# A minibinder against a YlxR domain-containing protein

The target was a YlxR domain-containing protein from Pseudomonadota.

Target sequence: MKENNSNRTCLVTGEEKNKEELLRFTLTPDRQVIPDFKKKLPGKGFYITNSRAVLAQAVSKNVFKKFGKNTKVDPNLGETVENILKNRALDAINLAKKAGALITGFEKVRENLQKGRVAFIIEAADAGSDGNAKIRAAAGNTEILTLFEVEELDKALNRTNTVHAAVLKGGMAEMVRSQLRKWQNFNS

Starting binder sequence: MTPEEEVQAKLIRAFNRDIRLLARRYREVARRGGGASSADREELILLASQMATYEEMIEVVKKGL

Modelled complex:
Amino acid sequence: MKENNSNRTCLVTGEEKNKEELLRFTLTPDRQVIPDFKKKLPGKGFYITNSRAVLAQAVSKNVFKKFGKNTKVDPNLGETVENILKNRALDAINLAKKAGALITGFEKVRENLQKGRVAFIIEAADAGSDGNAKIRAAAGNTEILTLFEVEELDKALNRTNTVHAAVLKGGMAEMVRSQLRKWQNFNS
Amino acid sequence: MTPEEEVQAKLIRAFNRDIRLLARRYREVARRGGGASSADREELILLASQMATYEEMIEVVKKGL
């Protein structure tokens, strides 16, 4: 690449960050501020740190006025962004399962950990301590992401009682991890 | 065609079918004046995001699982 031009400045904090740590916003033709999660929508855009608190400041301090006169910002923009980031993460989980890149079930997850096939584990936030201890022992240094409750994982996977899921090594692991991290970091 | 290539082709077809369904829904909401209400705007943004996720997955599948 000719240059690493992946850095942008957060409109709220003034800090320069990698684009992946930022949320992009742009205007619709009727001048409504909307998020642009693929960073591909045409037109002028501004970046905000991927943080619930910073985005809330953007709304409360009216920083999007920088788009010019008659700029419209929904007061619930933060809730909209939160909902969409969560749904993107859960969609990535669902599609990884459909593609055969995600395994569920305690015994299958443990077996794949022992065989070194697992890129990372997704563990339900409301899981019981005994099952968690056994998976964590088998995982060793394998990353574990605890982001969703059983009910949310069950909906994403169309299953019941999903406590552990293993994302397998391969091309999908980094895509899935990226979406989960975006959701995690927004709420951190 | 290898069994791996057969699985990849099947996934790409299924994902493209899902994209077409999402695109139809997107046009339906947009036709109702989909920028007028906060709920319709959120649905359009969600649908666009879902189609983008499918497109990214198709590209991953094309490169190999």
């Amino acid at each position: 690449m000719k240059e690493n031009n992946s850095n942008r400045t957060c409109l709220v904090t003034g800090e320069e960050k990698n684009k992946e740590e930022l949320l992009r916003f742009t205007l619709t033709p009727d001048r409504q501020v909307i998020p642009d999660f693929k960073k591909k929508l045409p037109g002028k855009g501004f970046y905000i740190t991927n943080s619930r608190a910073v985005l809330a400041q953007a709304v409360s301090k009216n920083v999007f006025k920088k788009f010019g006169k008659n700029t419209k910002v929904d007061p619930n923009l933060g809730e909209t962004v939160e909902n969409i980031l969560k749904n993107r993460a859960l969609d990535a989980i669902n599609l990884a399962k459909k593609a055969g890149a995600l395994i569920t079930g305690f015994e299958k997850v443990r077996e794949n950990l022992q065989k070194g096939r697992v890129a990372f584990i997704i563990e339900a936030a409301d899981a019981g301590s005994d099952g968690n201890a056994k998976i964590r022992a088998a995982a060793g240094n394998t990353e574990i992401l605890t982001l969703f409750e059983v009910e949310e994982l069950d909906k994403a996977l169309n299953r019941t009682n999903t406590v552990h899921a293993a994302v397998l090594k391969g091309g999908m692991a980094e895509m899935v991890r990226s979406q989960l991290r975006k959701w995690q970091n927004f709420n951190s | 065609m290898t069994p791996e290539e057969e699985v990849q082709a099947k996934l790409i077809r299924a994902f493209n079918r899902d994209i077409r369904l999402l695109a139809r829904r997107y046009r339906e909401v947009a036709r109702r004046g989909g920028g007028a209400s906060s709920a319709d705007r959120e649905e359009l943004i969600l649908l666009a995001s879902q189609m983008a996720t499918y497109e990214e997955m198709i590209e991953v599948v094309k490169k190999g699982l």

All structures and effects on binding described here were computed, not measured.

## The binder's C-terminal end

The first mutant combined F15Y and L65D. Binder Phe15 had rested on target Leu95, while Leu65 lay against target Met172 and shared a backbone hydrogen bond with Gly171. The mutant came out behind the starting design in the prediction. Both new residues hydrogen-bonded to the target's backbone, but Asp65 left Met172, and binder Ser49 lost a hydrogen bond to target Arg88. Polar groups may have suited this greasy patch poorly.

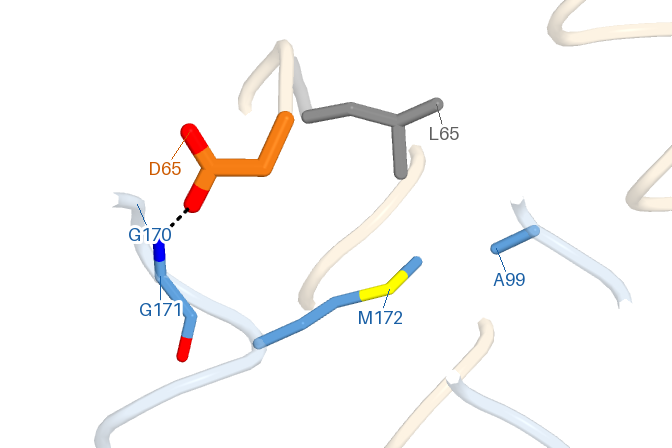
L65D beside target Gly171 and Met172, with the old side chain gray, the new one orange and target residues blue. Dashes in these pictures mark polar contacts in a single prediction; only those that persist from model to model count as bonds in the text.

V60I and L65F enlarged two binder residues that touched target Gly171 and Met172. The pair was predicted to be severely damaging. Ile60 traded Gly171 for Met175, and Phe65 stayed on Met172 without the backbone bond to Gly171. Distant hydrogen bonds to target Asn83 and Arg88 also broke, suggesting that the extra bulk displaced the helix.

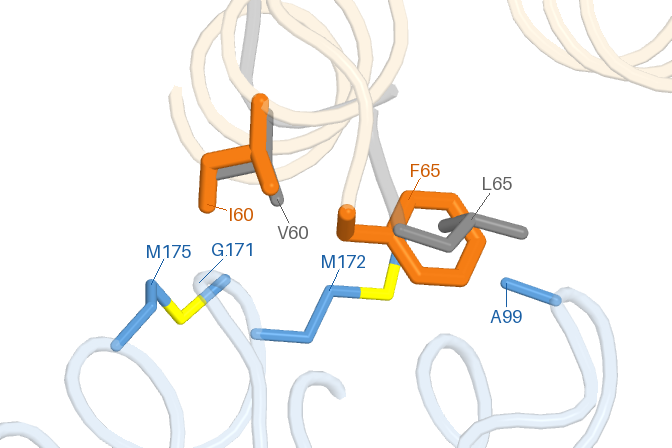
V60I and L65F near target Gly171, Met172 and Met175.

## The first helix

L21R and R31A altered binder positions with no lasting target contact. This mutant outperformed the starting design in silico and became the running best. Neither new residue engaged the target, but binder Asp18 gained a salt bridge to target Lys98, and Thr53 a hydrogen bond to target Arg88. The effect was presumably indirect, and the contacts did not reveal its source.

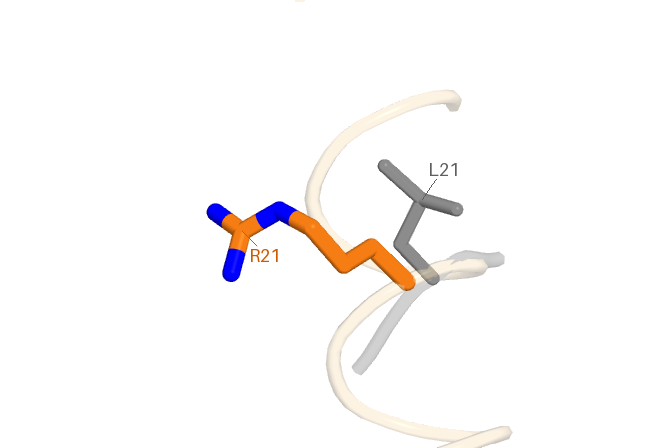
L21R, with no target residue near enough to draw.

## Along the second helix

R41K and I45V came next. Binder Arg41 had leaned on target Gln32 and paired with Asp74, while Ile45 sat among target Ile34, Pro35 and Ile84. The mutant scored far below the running best. Lys41 merely grazed target Asp30, Val45 no longer reached Ile84, and neighboring contacts with target Asn83, Asn87 and Arg88 were lost. The shorter side chains probably loosened this end of the helix.

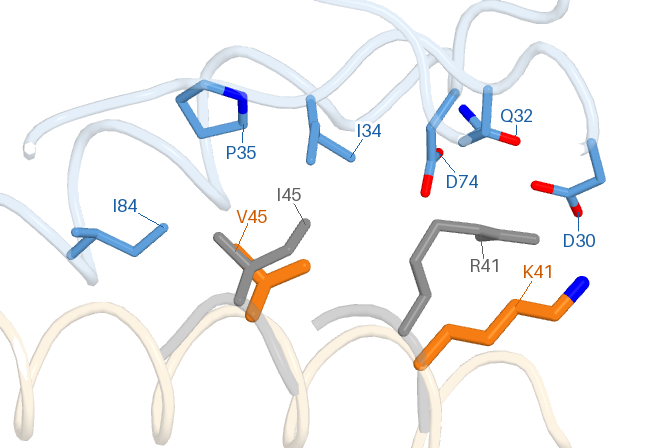
R41K and I45V among target Asp30, Gln32, Ile34, Pro35, Asp74 and Ile84.

R41Y and A48Y replaced the same arginine and a binder alanine that brushed target Lys38. The prediction put this mutant far behind. Tyr41 hydrogen-bonded to target Asp30 and Tyr48 met target Leu41, but the Asp74 salt bridge vanished, along with polar links to target Asn83, Arg88 and Lys98. Both substitutes for Arg41 had abandoned Asp74, hinting that arginine's charge and reach mattered together.

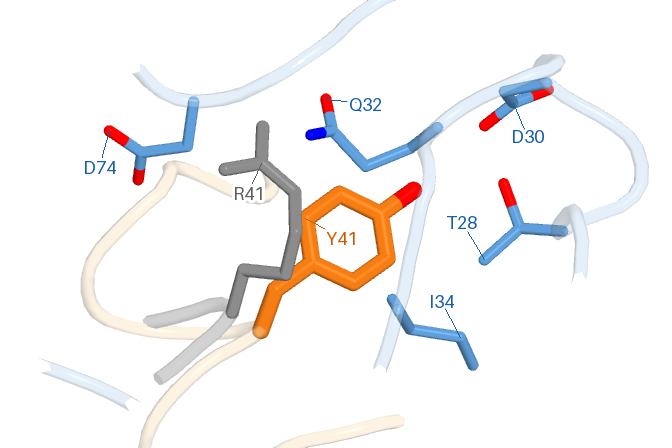
R41Y near target Asp30, Gln32 and Asp74.

A52G and Y54F trimmed binder Ala52, which lightly touched target Phe37, Lys38 and Arg88, and Tyr54, which lay on target Leu95. The mutant underperformed badly in silico. No reliable bound arrangement emerged, so contacts offered no explanation. Glycine may have destabilized the helix, or the tyrosine hydroxyl may have mattered.

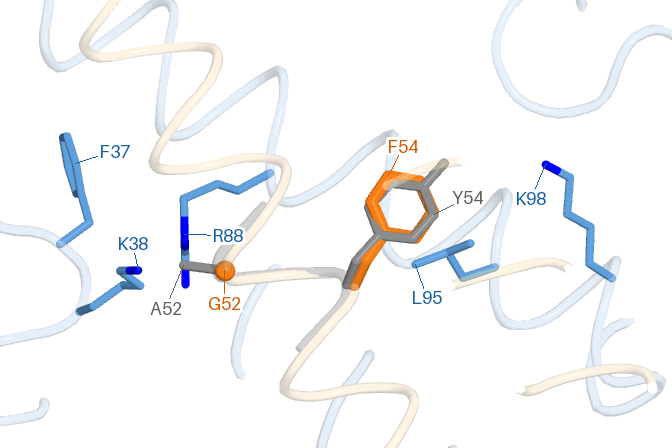
A52G and Y54F with target Phe37, Lys38, Arg88 and Leu95.

## Contacts across both helices

L11A and L46M changed binder leucines resting on target Ala99 and Asn87, respectively. Together they were predicted to be damaging. Ala11 still touched Ala99, and Met46 spread across Asn83, Ile84 and Asn87, while binder Glu42 moved its hydrogen bond from target Asn83 to Thr80. Lost hydrophobic bulk at position 11 may have outweighed the methionine's wider reach.

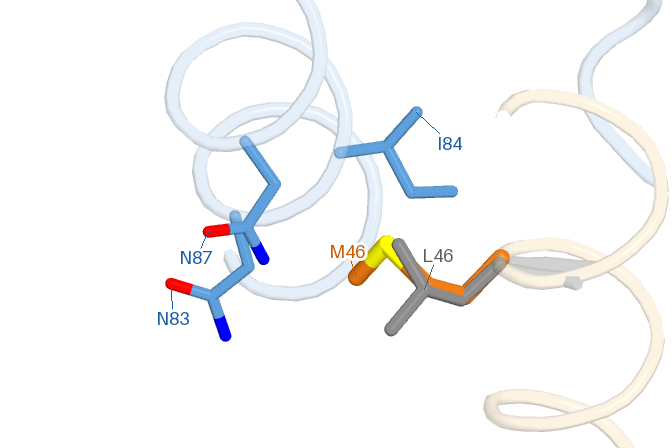
L46M against target Asn83, Ile84 and Asn87.

The next mutant carried S38A and A52L. Binder Ser38 had skimmed target Asp74, and Ala52 had skimmed target Phe37, Lys38 and Arg88. The changes were predicted to be tolerated, leaving the running best in place. Ala38 made no stable contact, and Leu52 pressed against the residues alanine had only brushed. Binder Ser49, however, lost its hydrogen bonds to Arg88, perhaps cancelling the added packing.

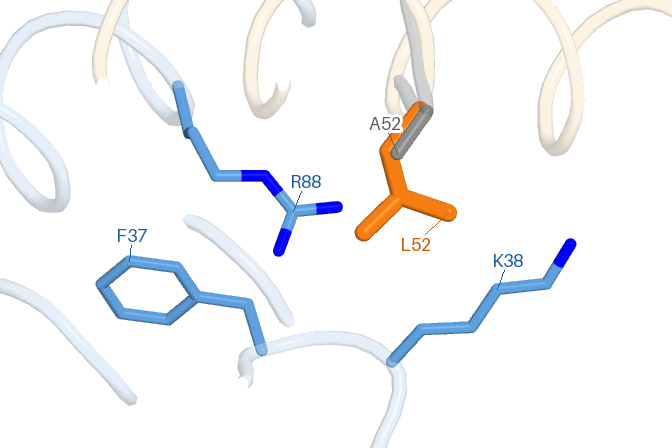
A52L beside target Phe37, Lys38 and Arg88.

S38D and E42V replaced that serine near target Asp74 and the binder glutamate hydrogen-bonded to target Asn83. This mutant scored well below the running best. Asp38 placed a negative charge close to Asp74, Val42 settled on target Thr80, and binder Leu46 left target Asn87. Repulsion between the aspartates was a likely cause, though it was not tested alone.

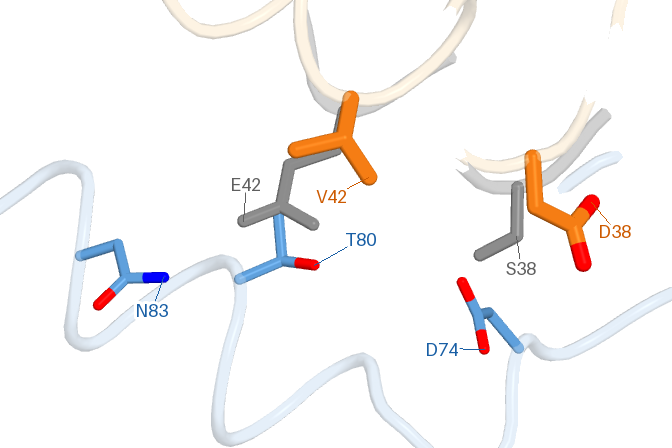
S38D and E42V near target Asp74, Thr80 and Asn83.

S38R and L46M revisited binder Ser38, beside target Asp74, and Leu46, on target Asn87. The mutant came out ahead in the prediction and became the running best. Arg38 lay against target Asn76, Met46 covered Ile84 as well as Asn87, and binder Glu42 again switched from Asn83 to Thr80. A positive charge near Asp74 and methionine's flexible reach could both have helped. The result also cast suspicion on L11A in the earlier pairing with L46M.

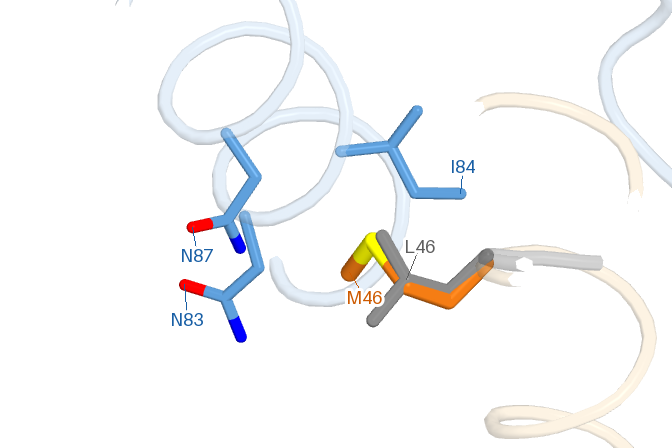
L46M with target Asn83, Ile84 and Asn87.

D18Y and M46F introduced aromatic rings at binder Asp18, now only grazing target Lys98, and Met46, on target Ile84 and Asn87. They were predicted to be highly damaging. The complex could not be modelled with confidence, leaving the cause uncertain, although a rigid ring might not have fitted where methionine could bend.

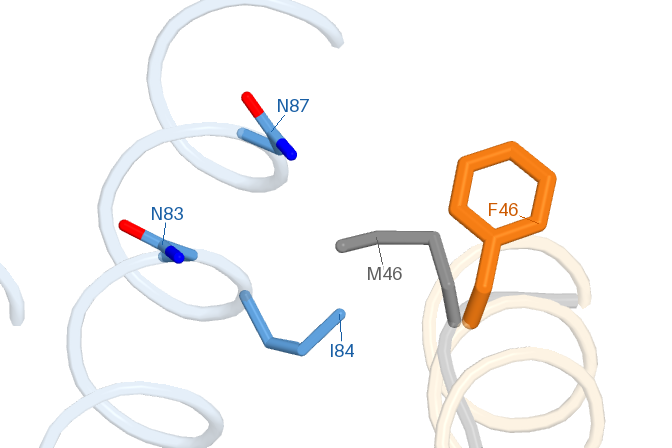
M46F near target Asn83, Ile84 and Asn87.

F15W and S49A followed. Binder Phe15 had touched target Leu95, while Ser49 lay against target Phe37 and Arg88, with a backbone hydrogen bond to the latter. This mutant scored above the running best and replaced it. Trp15 spanned target Leu95, Ala99 and Met172, and binder Met57 gained contact with Ala96. Ala49 kept the packing without the hydrogen bond. The larger ring plausibly filled the hydrophobic patch, while alanine may have steadied the helix.

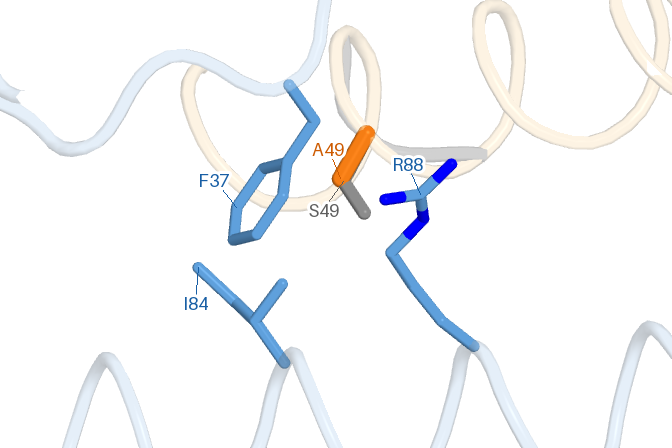
S49A beside target Phe37, Ile84 and Arg88.

## The second helix and its surroundings

E42V and I45L altered binder Glu42, now hydrogen-bonded to target Asn76 and Thr80, and Ile45, on target Ile34, Pro35 and Ile84. The mutant scored level with the running best and was not retained. Val42 touched Thr80, Leu45 missed Ile84, and binder Arg41 lost its salt bridge to target Asp74. New contacts from binder Arg38 to Asp74 and from binder Glu55 to target Lys38 may have compensated.

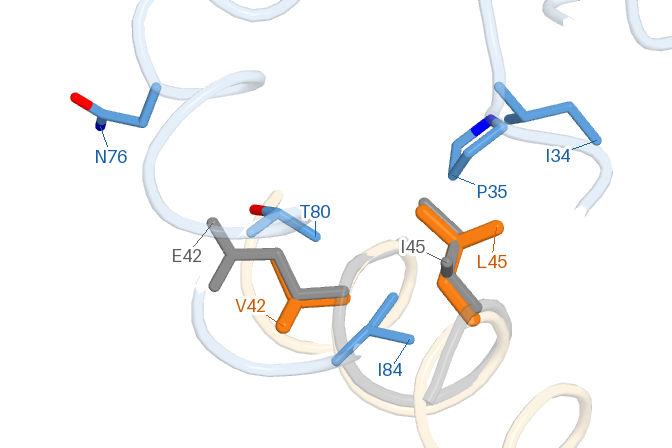
E42V and I45L among target Ile34, Pro35, Asn76, Thr80 and Ile84.

Y54A and E56D shortened binder Tyr54, on target Leu95, and Glu56, which paired with target Arg88 and touched Met175. The mutant fell far behind in the prediction. Asp56 preserved both contacts, but Ala54 scarcely reached Leu95, and binder Met57 left target Ala96. Loss of the aromatic ring seemed the likelier cause.

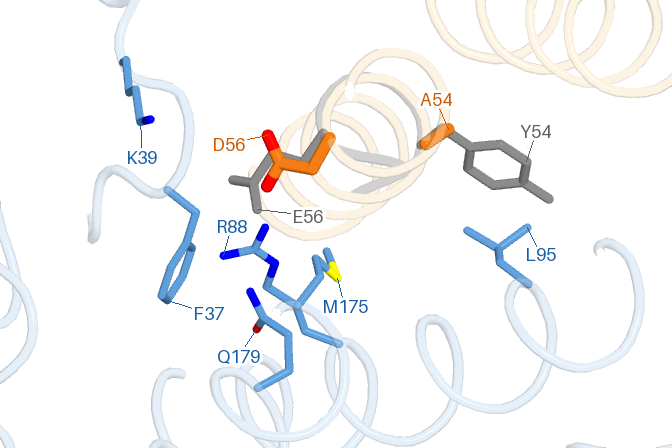
Y54A and E56D near target Arg88, Leu95 and Met175.

E42V was then paired with Q50K, removing the glutamate's hydrogen bonds to target Asn76 and Thr80 and replacing a binder glutamine that brushed target Asp91. The combination was predicted to be tolerated, and the running best stood. Val42 hardly touched Thr80, but Lys50 formed a salt bridge with Asp91, as did binder Arg38 with target Asp74. These gains may have offset the loss, or Glu42 may have contributed little.

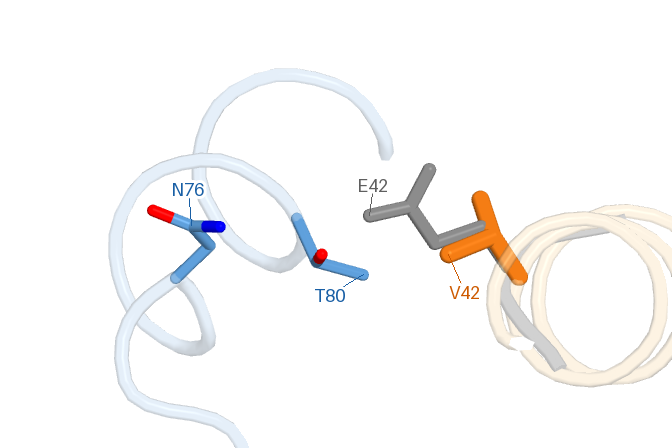
E42V beside target Asn76 and Thr80.

K10R, in the binder's first helix, and G35A, in its connecting loop, changed residues without persistent target contacts. The mutant performed about as well as the running best in silico and was set aside. Neither replacement engaged the target, consistent with mild changes away from the interface.

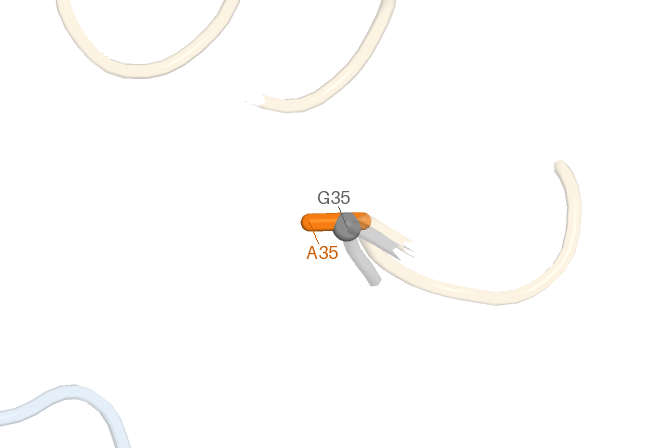
G35A, with no target residue within drawing range.

Y54F and E56K removed the hydroxyl from binder Tyr54, on target Leu95, and reversed the charge of Glu56, the partner of target Arg88. The mutant scored far below the running best. The binder adopted a different position, with Phe54 on target Pro29 and Asp30, and Lys56 on target Pro42. Repulsion from Arg88 could explain the move, but Y54F had now appeared in two heavily penalized mutants and may have contributed.

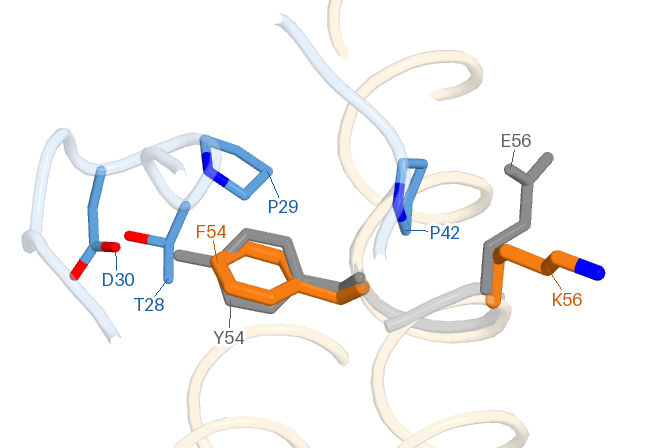
Y54F and E56K near target Pro29, Asp30 and Pro42, with the old binder laid onto the new pose.

## What the target favors

The best design carried L21R, R31A, S38R, L46M, F15W and S49A. It came out far ahead of the starting design in the prediction, with a confidently modelled interface.

Final binder sequence: MTPEEEVQAKLIRAWNRDIRRLARRYREVAARGGGASRADREELIMLAAQMATYEEMIEVVKKGL

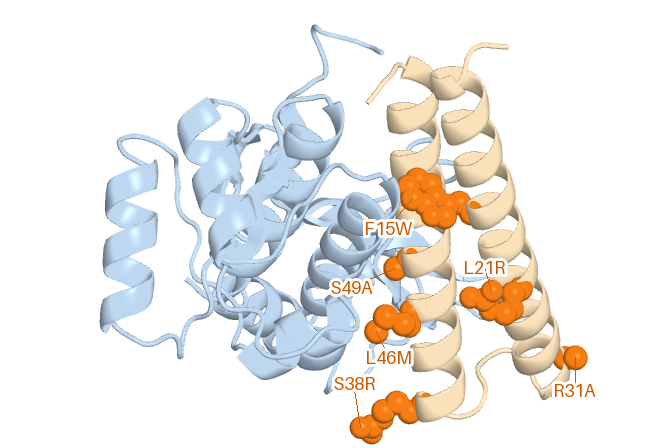
The final complex, with the target pale blue, the binder pale orange and side chains that differ from the start as orange spheres.

Because changes came in pairs, individual preferences remained inferences. The predictions favored broad hydrophobic coverage of target Leu95, Ala96, Ala99, Met172 and Met175, supplied by binder Leu11, Trp15, Tyr54, Met57 and Val60, with Leu65 also bonding to the backbone of target Gly171. Further along the site, they favored binder Ile45 and flexible Met46 around target Ile84, and small Ala49 beside target Phe37.

Polar preferences followed the target's charges: binder arginines at 38 and 41 near target Asp74, and Thr53 and acidic Glu56 facing target Arg88. Binder positions 42 and 52 were more forgiving, accepting valine and leucine in some combinations.

The predictions argued against like charges beside target Asp74 or Arg88. They also disfavored mutants that replaced binder Arg41 or Tyr54, shrank Leu11, put glycine at 52, added rings at 18 and 46, enlarged 60 and 65, or made 15 and 65 more polar.